How does a small helical protein grip a surface that mixes exposed hydrophobic side chains with charged and polar ones? That is the problem posed by this site on a fungal ubiquitin-conjugating enzyme, E2 2. A binder has to cover the nonpolar parts closely while leaving each charge with either a partner or access to water.

The target sequence is: MSTSARRRLMRDFKRMQTDPPAGVSASPVADNVMVWNAVIIGPADTPFEDGTFRLVMHFEEQYPNKPPGVKFISKMFHPNVYGTGELCLDILQNRWSPTYDVAAILTSIQSLLNDPNTSSPANVEASNLYKDNRREYIKRVRETVEKSWED

The starting design, a minibinder of 73 residues, is: SREAMARVIVRKLDKLRRDLAAARARGDTAEVERVQGHIRVVVTVFREFFGDLEEEARQVRAILAEMDWPDDR

The predicted pose of the binder on its target:
């Protein structure tokens, strides 16, 4: 039986098939529309360029009234991504709106990659390097870009 | 567009084919393994997200055939 969350996710999937944002893709896993695999390709002219960053999105039946859980599977080095892969992004927390869909979420995450919020970091080491030693920050990010190509 | 992203992936895969050939030619076993891993990730992403795009899928299959890549990897 289809629920309102599941019907909304099917519309989000159609948007991703027909009019996706540049550099991102996502689809439900087999047999469960409430769990999605996603990929973000690191934007050109950023430290993340050409990285193949995989994410998992977990939706609840309150979607779109409640945001999904979003977690990087790829190893990340970023001020707003925890060591576990969970990410800290305001639109997934206190600034969520039911008008956001999968495309908007992935676009926001892609933008966050090169515009980190250092005010309340999830990864203090990454935040400090971003602010104080940008060259070393970039080196660490490039290491994760290469690791994204390994599995 | 999906096609534009798929074409970027096809170009990346073709570069990886050349990188693999070069690594093999110089006997660099560690680089061969690394490039094979990278190819596996790229192929997995293509099949998962873009496998329904007929022209791009044809191009991917051709590149994989040039490398003798296993059909199920």
């Amino acid at each position: 039986m289809s629920t309102s969350a599941r019907r909304r996710l099917m519309r989000d999937f159609k948007r991703m098939q027909t009019d996706p944002p540049a550099g991102v893709s996502a689809s439900p896993v087999a047999d469960n529309v409430m769990v999605w695999n996603a990929v973000i390709i690191g934007p050109a002219d950023t430290p993340f360029e050409d990285g193949t960053f995989r994410l998992v999105m977990h939706f609840e039946e309150q979607y779109p009234n409640k945001p999904p859980g979003v977690k990087f599977i790829s190893k990340m080095f970023h001020p707003n991504v925890y060591g576990t892969g969970e990410l800290c992004l305001d639109i997934l927390q206190n600034r969520w709106s039911p008008t956001y869909d999968v495309a908007a979420i992935l676009t926001s995450i892609q933008s966050l990659l090169n515009d980190p919020n250092t005010s309340s970091p999830a990864n203090v080491e990454a935040s400090n390097l971003y602010k104080d030693n940008r060259r070393e920050y970039i080196k660490r990010v490039r290491e994760t870009v290469e690791k994204s190509w390994e599995d | 567009s999906r096609e534009a992203m798929a074409r970027v992936i096809v170009r990346k895969l073709d570069k990886l084919r050349r990188d693999l050939a070069a690594a093999r030619a110089r006997g660099d076993t560690a680089e061969v393994e690394r490039v094979q891993g990278h190819i596996r990730v790229v192929v997995t992403v293509f099949r998962e997200f873009f496998g329904d795009l007929e022209e791009e899928a044809r191009q991917v299959r051709a590149i994989l055939a040039e490398m003798d890549w296993p059909d199920d990897r």

On the target, the site crosses strands carrying V24 to S27, N37 to V39, I41, D50, T52 and R54, and reaches a helix carrying E146, W149 and E150. The binder meets it with its first and second helices. All structures and changes in binding described here come from computation, and none has been measured. Every mutation is in the binder, and each mutant is built from and compared with the best design so far.

What does V41L, in the second helix, do?

Result: The mutant ranks far lower than the start. Binder V41 rests against target T52, W149 and D151, whereas the leucine version cannot be placed reliably on the target. Leucine reaches farther than valine, so crowding is a plausible cause.

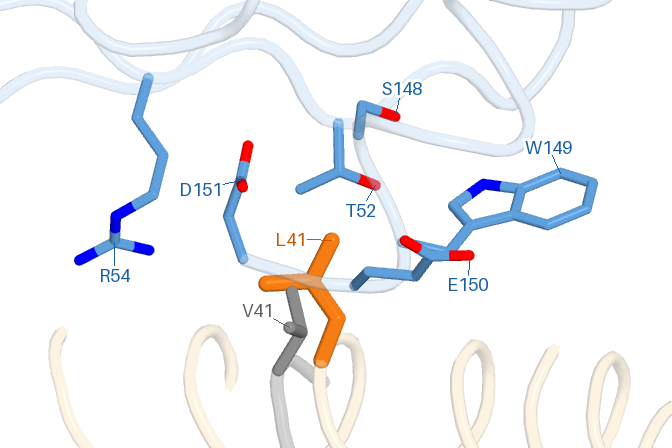
V41L is shown near target T52, W149 and D151, with the old side chain gray, the new one orange and target residues blue. These views use one predicted model apiece and draw its polar contacts as dashes; the text goes by what most predictions agree on, which may be fewer bonds.

How does K12L, in the first helix, fare?

Result: It is predicted to bind worse. Binder K12 only grazes target D50, and the mutant's binding geometry is uncertain. Leucine may forfeit a loose attraction between opposite charges, so lysine stays.

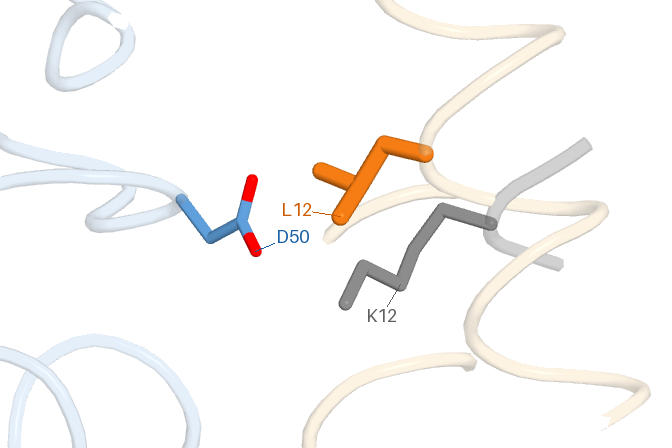
K12L is shown beside target D50.

What happens with F50V, in the loop after the second helix?

Result: This mutant underperforms in silico. Binder F50 has only marginal contact with target S25, and no dependable arrangement emerges with valine. So faint a contact does not explain the loss.

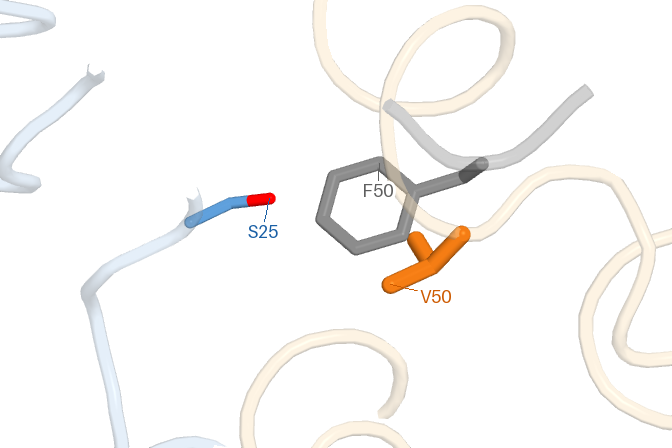
F50V is shown beside target S25.

What does V41A do in the second helix?

Result: It is expected to be a far stronger binder, and becomes the best design so far. Alanine keeps valine's contact with target W149 but gives up T52 and D151. Meanwhile, binder H38 gains contact with target D50, and binder V45 with target T52. Hydrogen bonds from binder H38 to target W149 and from binder E48 to target N37 disappear, as does the contact of binder F49 with that asparagine.

A lone methyl group probably lets the helix settle more comfortably against the target, which would also fit the poor showing of leucine.

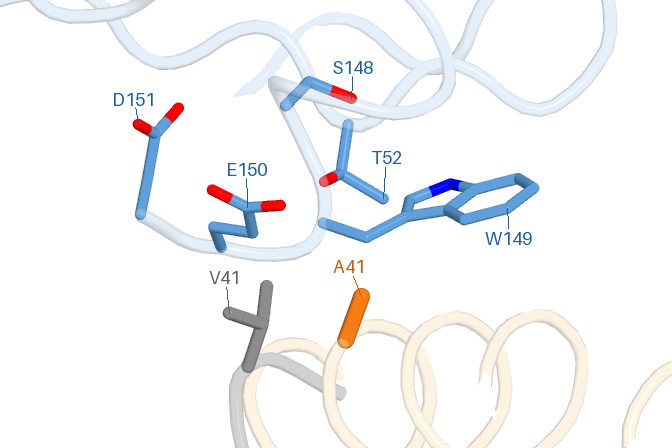
V41A is shown with target T52, W149 and D151.

How do S1D, E48N and F50S fare together?

Result: They rank far lower than the V41A design. Binder E48, in the second helix, forms a salt bridge with target R54, while loop residues S1 and F50 merely brush target P20 and S25, respectively. The mutant has no trustworthy placement. A shorter, neutral asparagine cannot keep the salt bridge, but its share of the loss cannot be separated from the others.

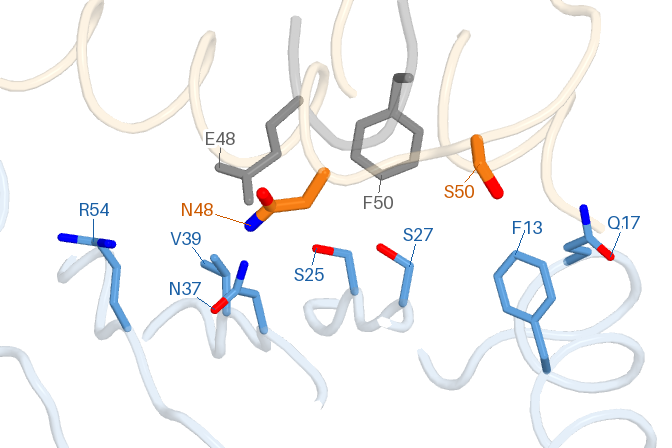
E48N and F50S are shown near target S25, N37 and R54.

What follows from A41Y, in the second helix?

Result: Binding is predicted to be far worse. Alanine sits against target W149, but with tyrosine the complex is poorly defined. As with leucine, the likely trouble is too much bulk for the space, and alanine stays.

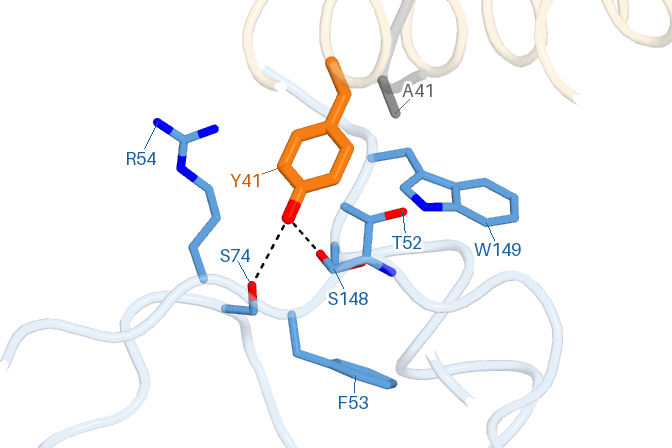
A41Y is shown among target T52, R54 and W149.

What about G37R, one turn earlier in that helix?

Result: The mutant ranks higher, and G37R joins V41A in the best design so far. Glycine hardly reaches target W149, whereas arginine forms salt bridges with target E146 and E150 and lies against E150. A long, positive side chain appears well suited to this acidic edge. Replacing flexible glycine may also steady the helix.

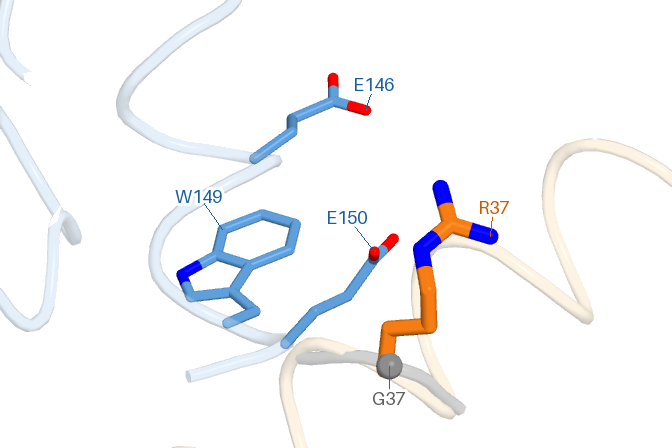
G37R is shown with target E146, W149 and E150.

How does K12E change things in the first helix?

Result: It is expected to be a weaker binder. In the best design so far, K12 forms a salt bridge with target D50, and glutamate puts a negative charge near that aspartate instead. Since neutral leucine also ranks lower, losing the positive charge probably matters, quite apart from any repulsion.

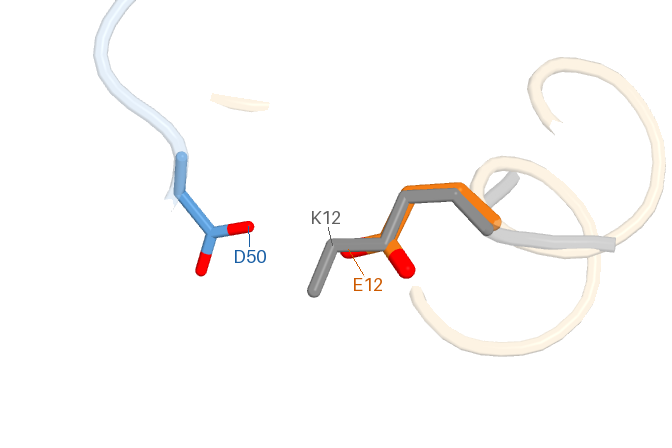
K12E is shown next to target D50.

What comes of combining R2L, R37V and A41V?

Result: The combination underperforms by a wide margin in silico. Beforehand, binder R2 lies against target Q17 and P20, binder R37 pairs with target E146 and E150, and binder A41 meets target W149. The mutant's contacts cannot be assigned reliably. It undoes both earlier gains, which could account for the drop, while the effect of R2L remains unknown.

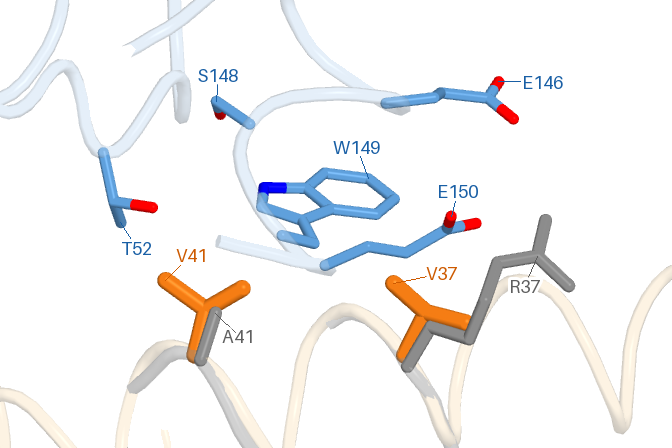
A41V and R37V are shown near target E146, W149 and E150, with the mutant laid onto the earlier design's pose.

What does V8W do in the first helix?

Result: It ranks about the same and is not kept. Valine makes no lasting contact with the target, while tryptophan reaches target I41. An added hydrophobic contact evidently need not improve predicted binding.

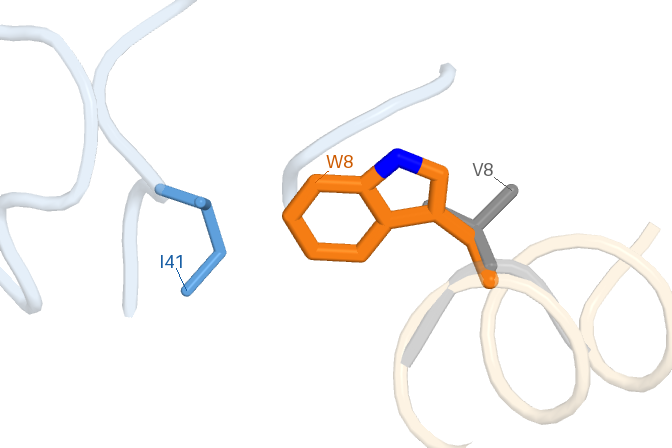
V8W is shown beside target I41.

How do R2L, H38N and F49L perform as a set?

Result: This mutant is predicted to bind far worse. Binder R2 ordinarily meets target Q17 and P20. On the second helix, H38 lies against target D50 and W149, and F49 covers target S25, A26 and V39. With all three replaced, the binder's position is unresolved. Losing ring surfaces at separate parts of the interface may be costly, but no single mutation can be blamed.

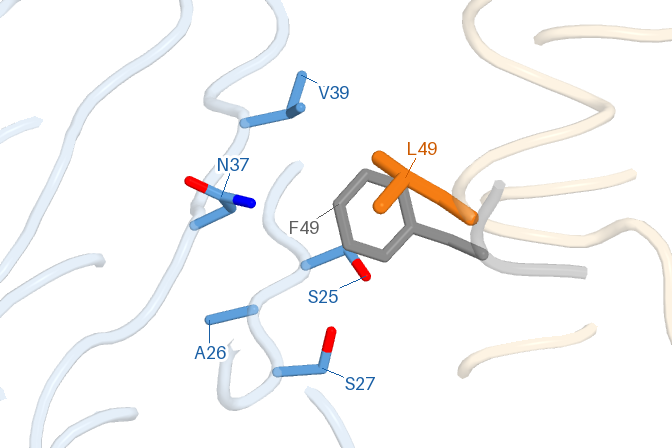
F49L is shown with target S25, A26 and V39.

What is the effect of M5L, in the first helix?

Result: Predicted binding is essentially unchanged, and the mutant is set aside. Methionine contacts target G23 and V24, while leucine shifts to target P20 and A22. This looks like an even trade between hydrophobic side chains of similar size.

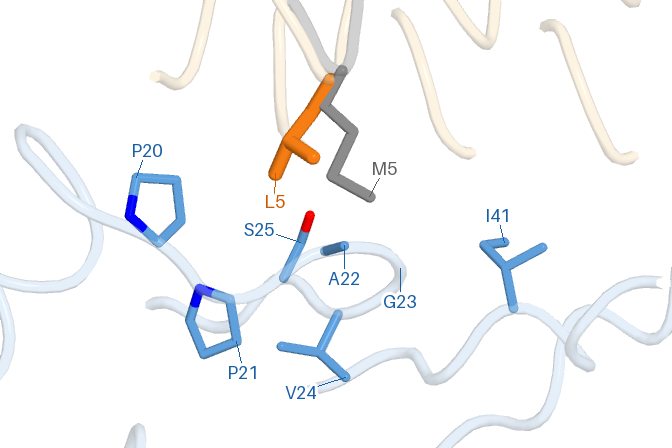
M5L is shown near target P20, A22, G23 and V24.

And what of R34K, in the second helix?

Result: It ranks about level with the best design so far, which keeps arginine. Lysine preserves both the salt bridge to target E146 and the packing against E146 and W149, although binder R37 loses its own bridge to E146. Either positive side chain seems adequate here.

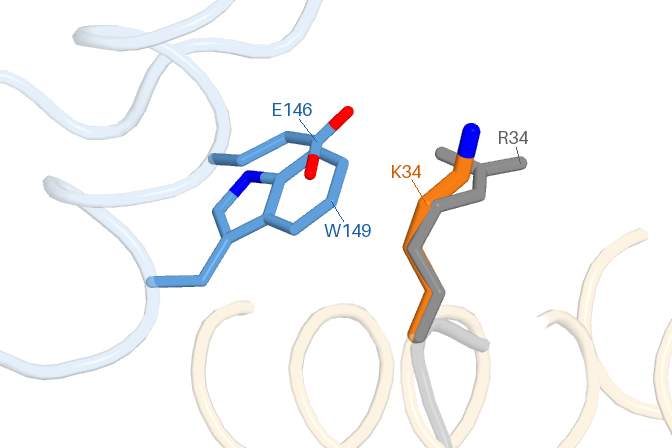
R34K is shown with target E146 and W149.

What happens when S1R, H38R and A41T come together?

Result: The mutant is expected to be a far weaker binder. Where serine only skims the target, binder R1 hydrogen-bonds to the backbone of target T18, pairs with D19 and rests on P20. Binder R38 keeps target W149 but exchanges contact with D50 for a salt bridge to E146. Binder T41 also keeps target W149 and adds hydrogen bonds to the backbone of W149 and D151. Elsewhere, binder M5 gains target I41, and binder E48 touches and hydrogen-bonds to target N37.

Against these gains, binder K12 and R37 lose their salt bridges to target D50 and E146, respectively, and binder R34 loses its packing against E146. New polar contacts may simply displace better ones, and threonine restores valine-like bulk at position 41, but neither explanation is isolated.

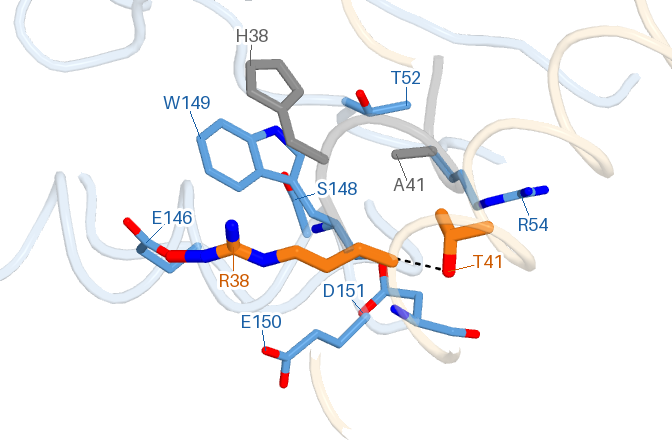
A41T and H38R are shown with target E146, W149 and D151.

How does a mutant with K12M, V43I and I63F, one in each helix, compare?

Result: It ranks lower. Methionine reduces the salt bridge with target D50 to a glancing contact, and binder R34 loses its bridge to target E146. Binder positions 43 and 63 have no persistent target contact before or after. K12M is the natural suspect given the other replacements of that lysine, though it is not tested alone.

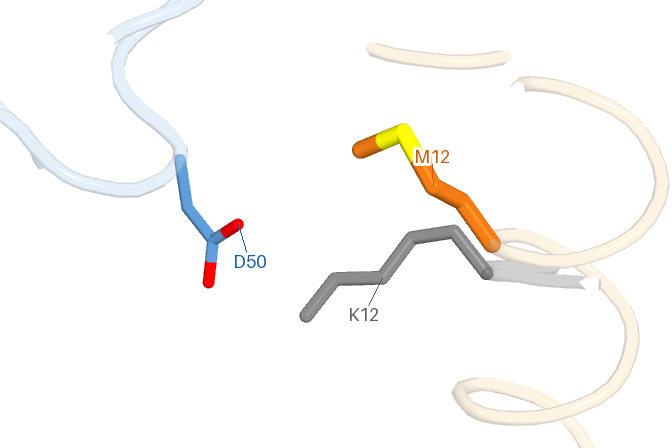
K12M is shown beside target D50.

What does A57S do in the third helix?

Result: It performs about equally in silico and is not carried forward. Neither alanine nor serine engages the target consistently, so the added hydroxyl presumably has little bearing on the interface.

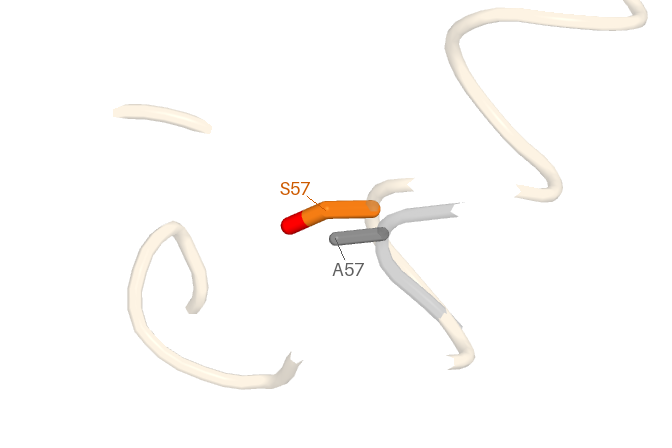
A57S is shown with no target residue near enough to draw.

How does F49L fare alone, at the end of the second helix?

Result: It is predicted to bind far worse. Phenylalanine covers target S25, A26 and V39. Leucine keeps S25 and reaches target I41 but leaves A26 and V39, and binder V45 also loses target V39. The flat ring probably spreads over these strands in a way that a branched side chain cannot. This mutation could be enough to explain the earlier loss with R2L and H38N, though it does not clear them.

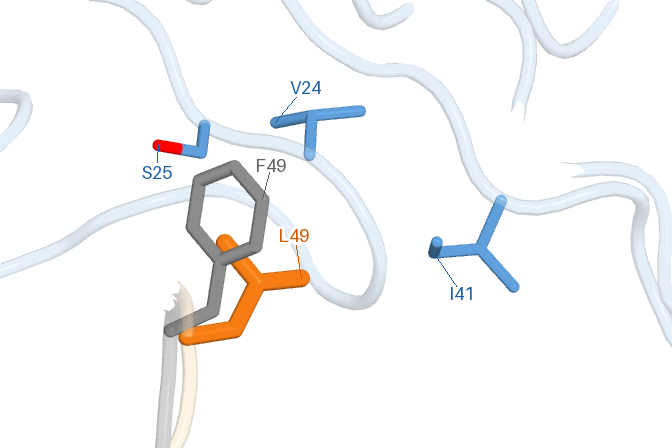
F49L is shown near target V24, S25 and I41, with the old binder laid onto the new pose.

How does I63F fare alone, in the third helix?

Result: Its rank is about the same, and isoleucine stays. Neither side chain holds a contact with the target. This suggests that the earlier loss with K12M and V43I owes more to those mutations than to I63F.

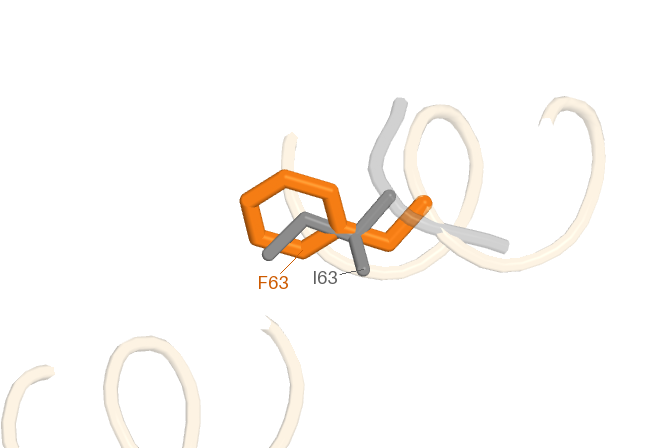
I63F is shown without target residues, as none lies close enough.

What do M5L, V42L and T44S do together?

Result: The mutant outperforms the best design so far in silico and replaces it. Binder L5 keeps methionine's contacts with target G23 and V24 and adds I41. In the second helix, L42 just reaches target T52, where valine has no regular contact, and S44 turns threonine's faint contact with target R54 into a hydrogen bond. Target N37 regains its hydrogen bond with binder E48 and its contact with binder F49.

Because M5L alone changes little, the gain probably involves V42L, T44S or the mutations acting together.

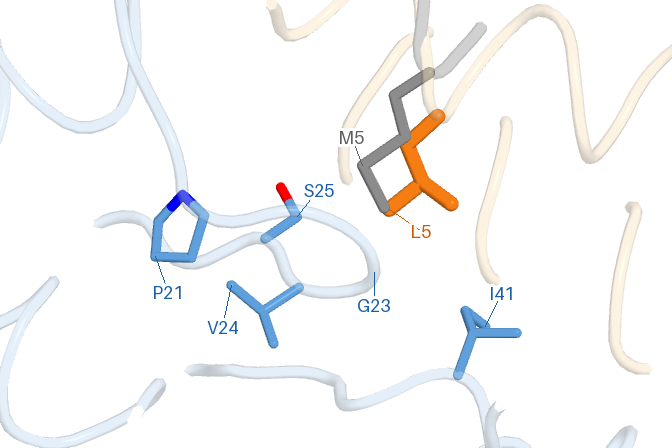
M5L is shown with target G23, V24 and I41.

The best design overall carries M5L, G37R, V41A, V42L and T44S. It is predicted to bind far better than the start, and its interface is modelled with confidence.

Its sequence is: SREALARVIVRKLDKLRRDLAAARARGDTAEVERVQRHIRALVSVFREFFGDLEEEARQVRAILAEMDWPDDR

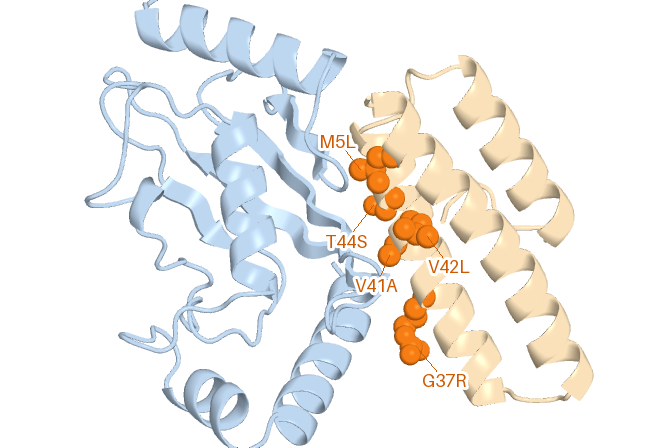
The whole final complex is shown with the target pale blue, the binder pale orange and the side chains that differ from the start as orange spheres.

What, then, does this target want from a binder?

The predictions favor an interface carried mainly by the second helix, with a small side chain in one place and a broad one in another. Binder position 41 does best with alanine against target W149, and position 49 with phenylalanine across target S25, A26, N37, A38 and V39. Between them, binder V45 covers target V39 and T52. From the first helix, leucine or methionine at position 5 supplies nonpolar contact around target G23 and V24.

Around that center, the predictions favor complementary charges: binder K12 for target D50, arginine at binder position 37 for the acidic edge at target E146 and E150, and arginine or lysine at binder position 34 for target E146. In the final model, R37 bridges to E146 and rests against W149 and E150, while R34 keeps its salt bridge despite lying near the like charge of target R142. Binder E48 and S44 partner target R54, binder H38 lies against target D50 and W149, and binder R2 hydrogen-bonds to target Q17, although none of these four is tested alone.

The changes to avoid, as modelled, are adding bulk at binder position 41, trading the ring at 49 for leucine and removing the positive charge at 12. Valine in place of binder F50 is also disfavored, for reasons the contacts leave unclear. Extra contacts are no goal in themselves, since the predictions appear to reward them only when the existing packing and charge pairs are largely preserved.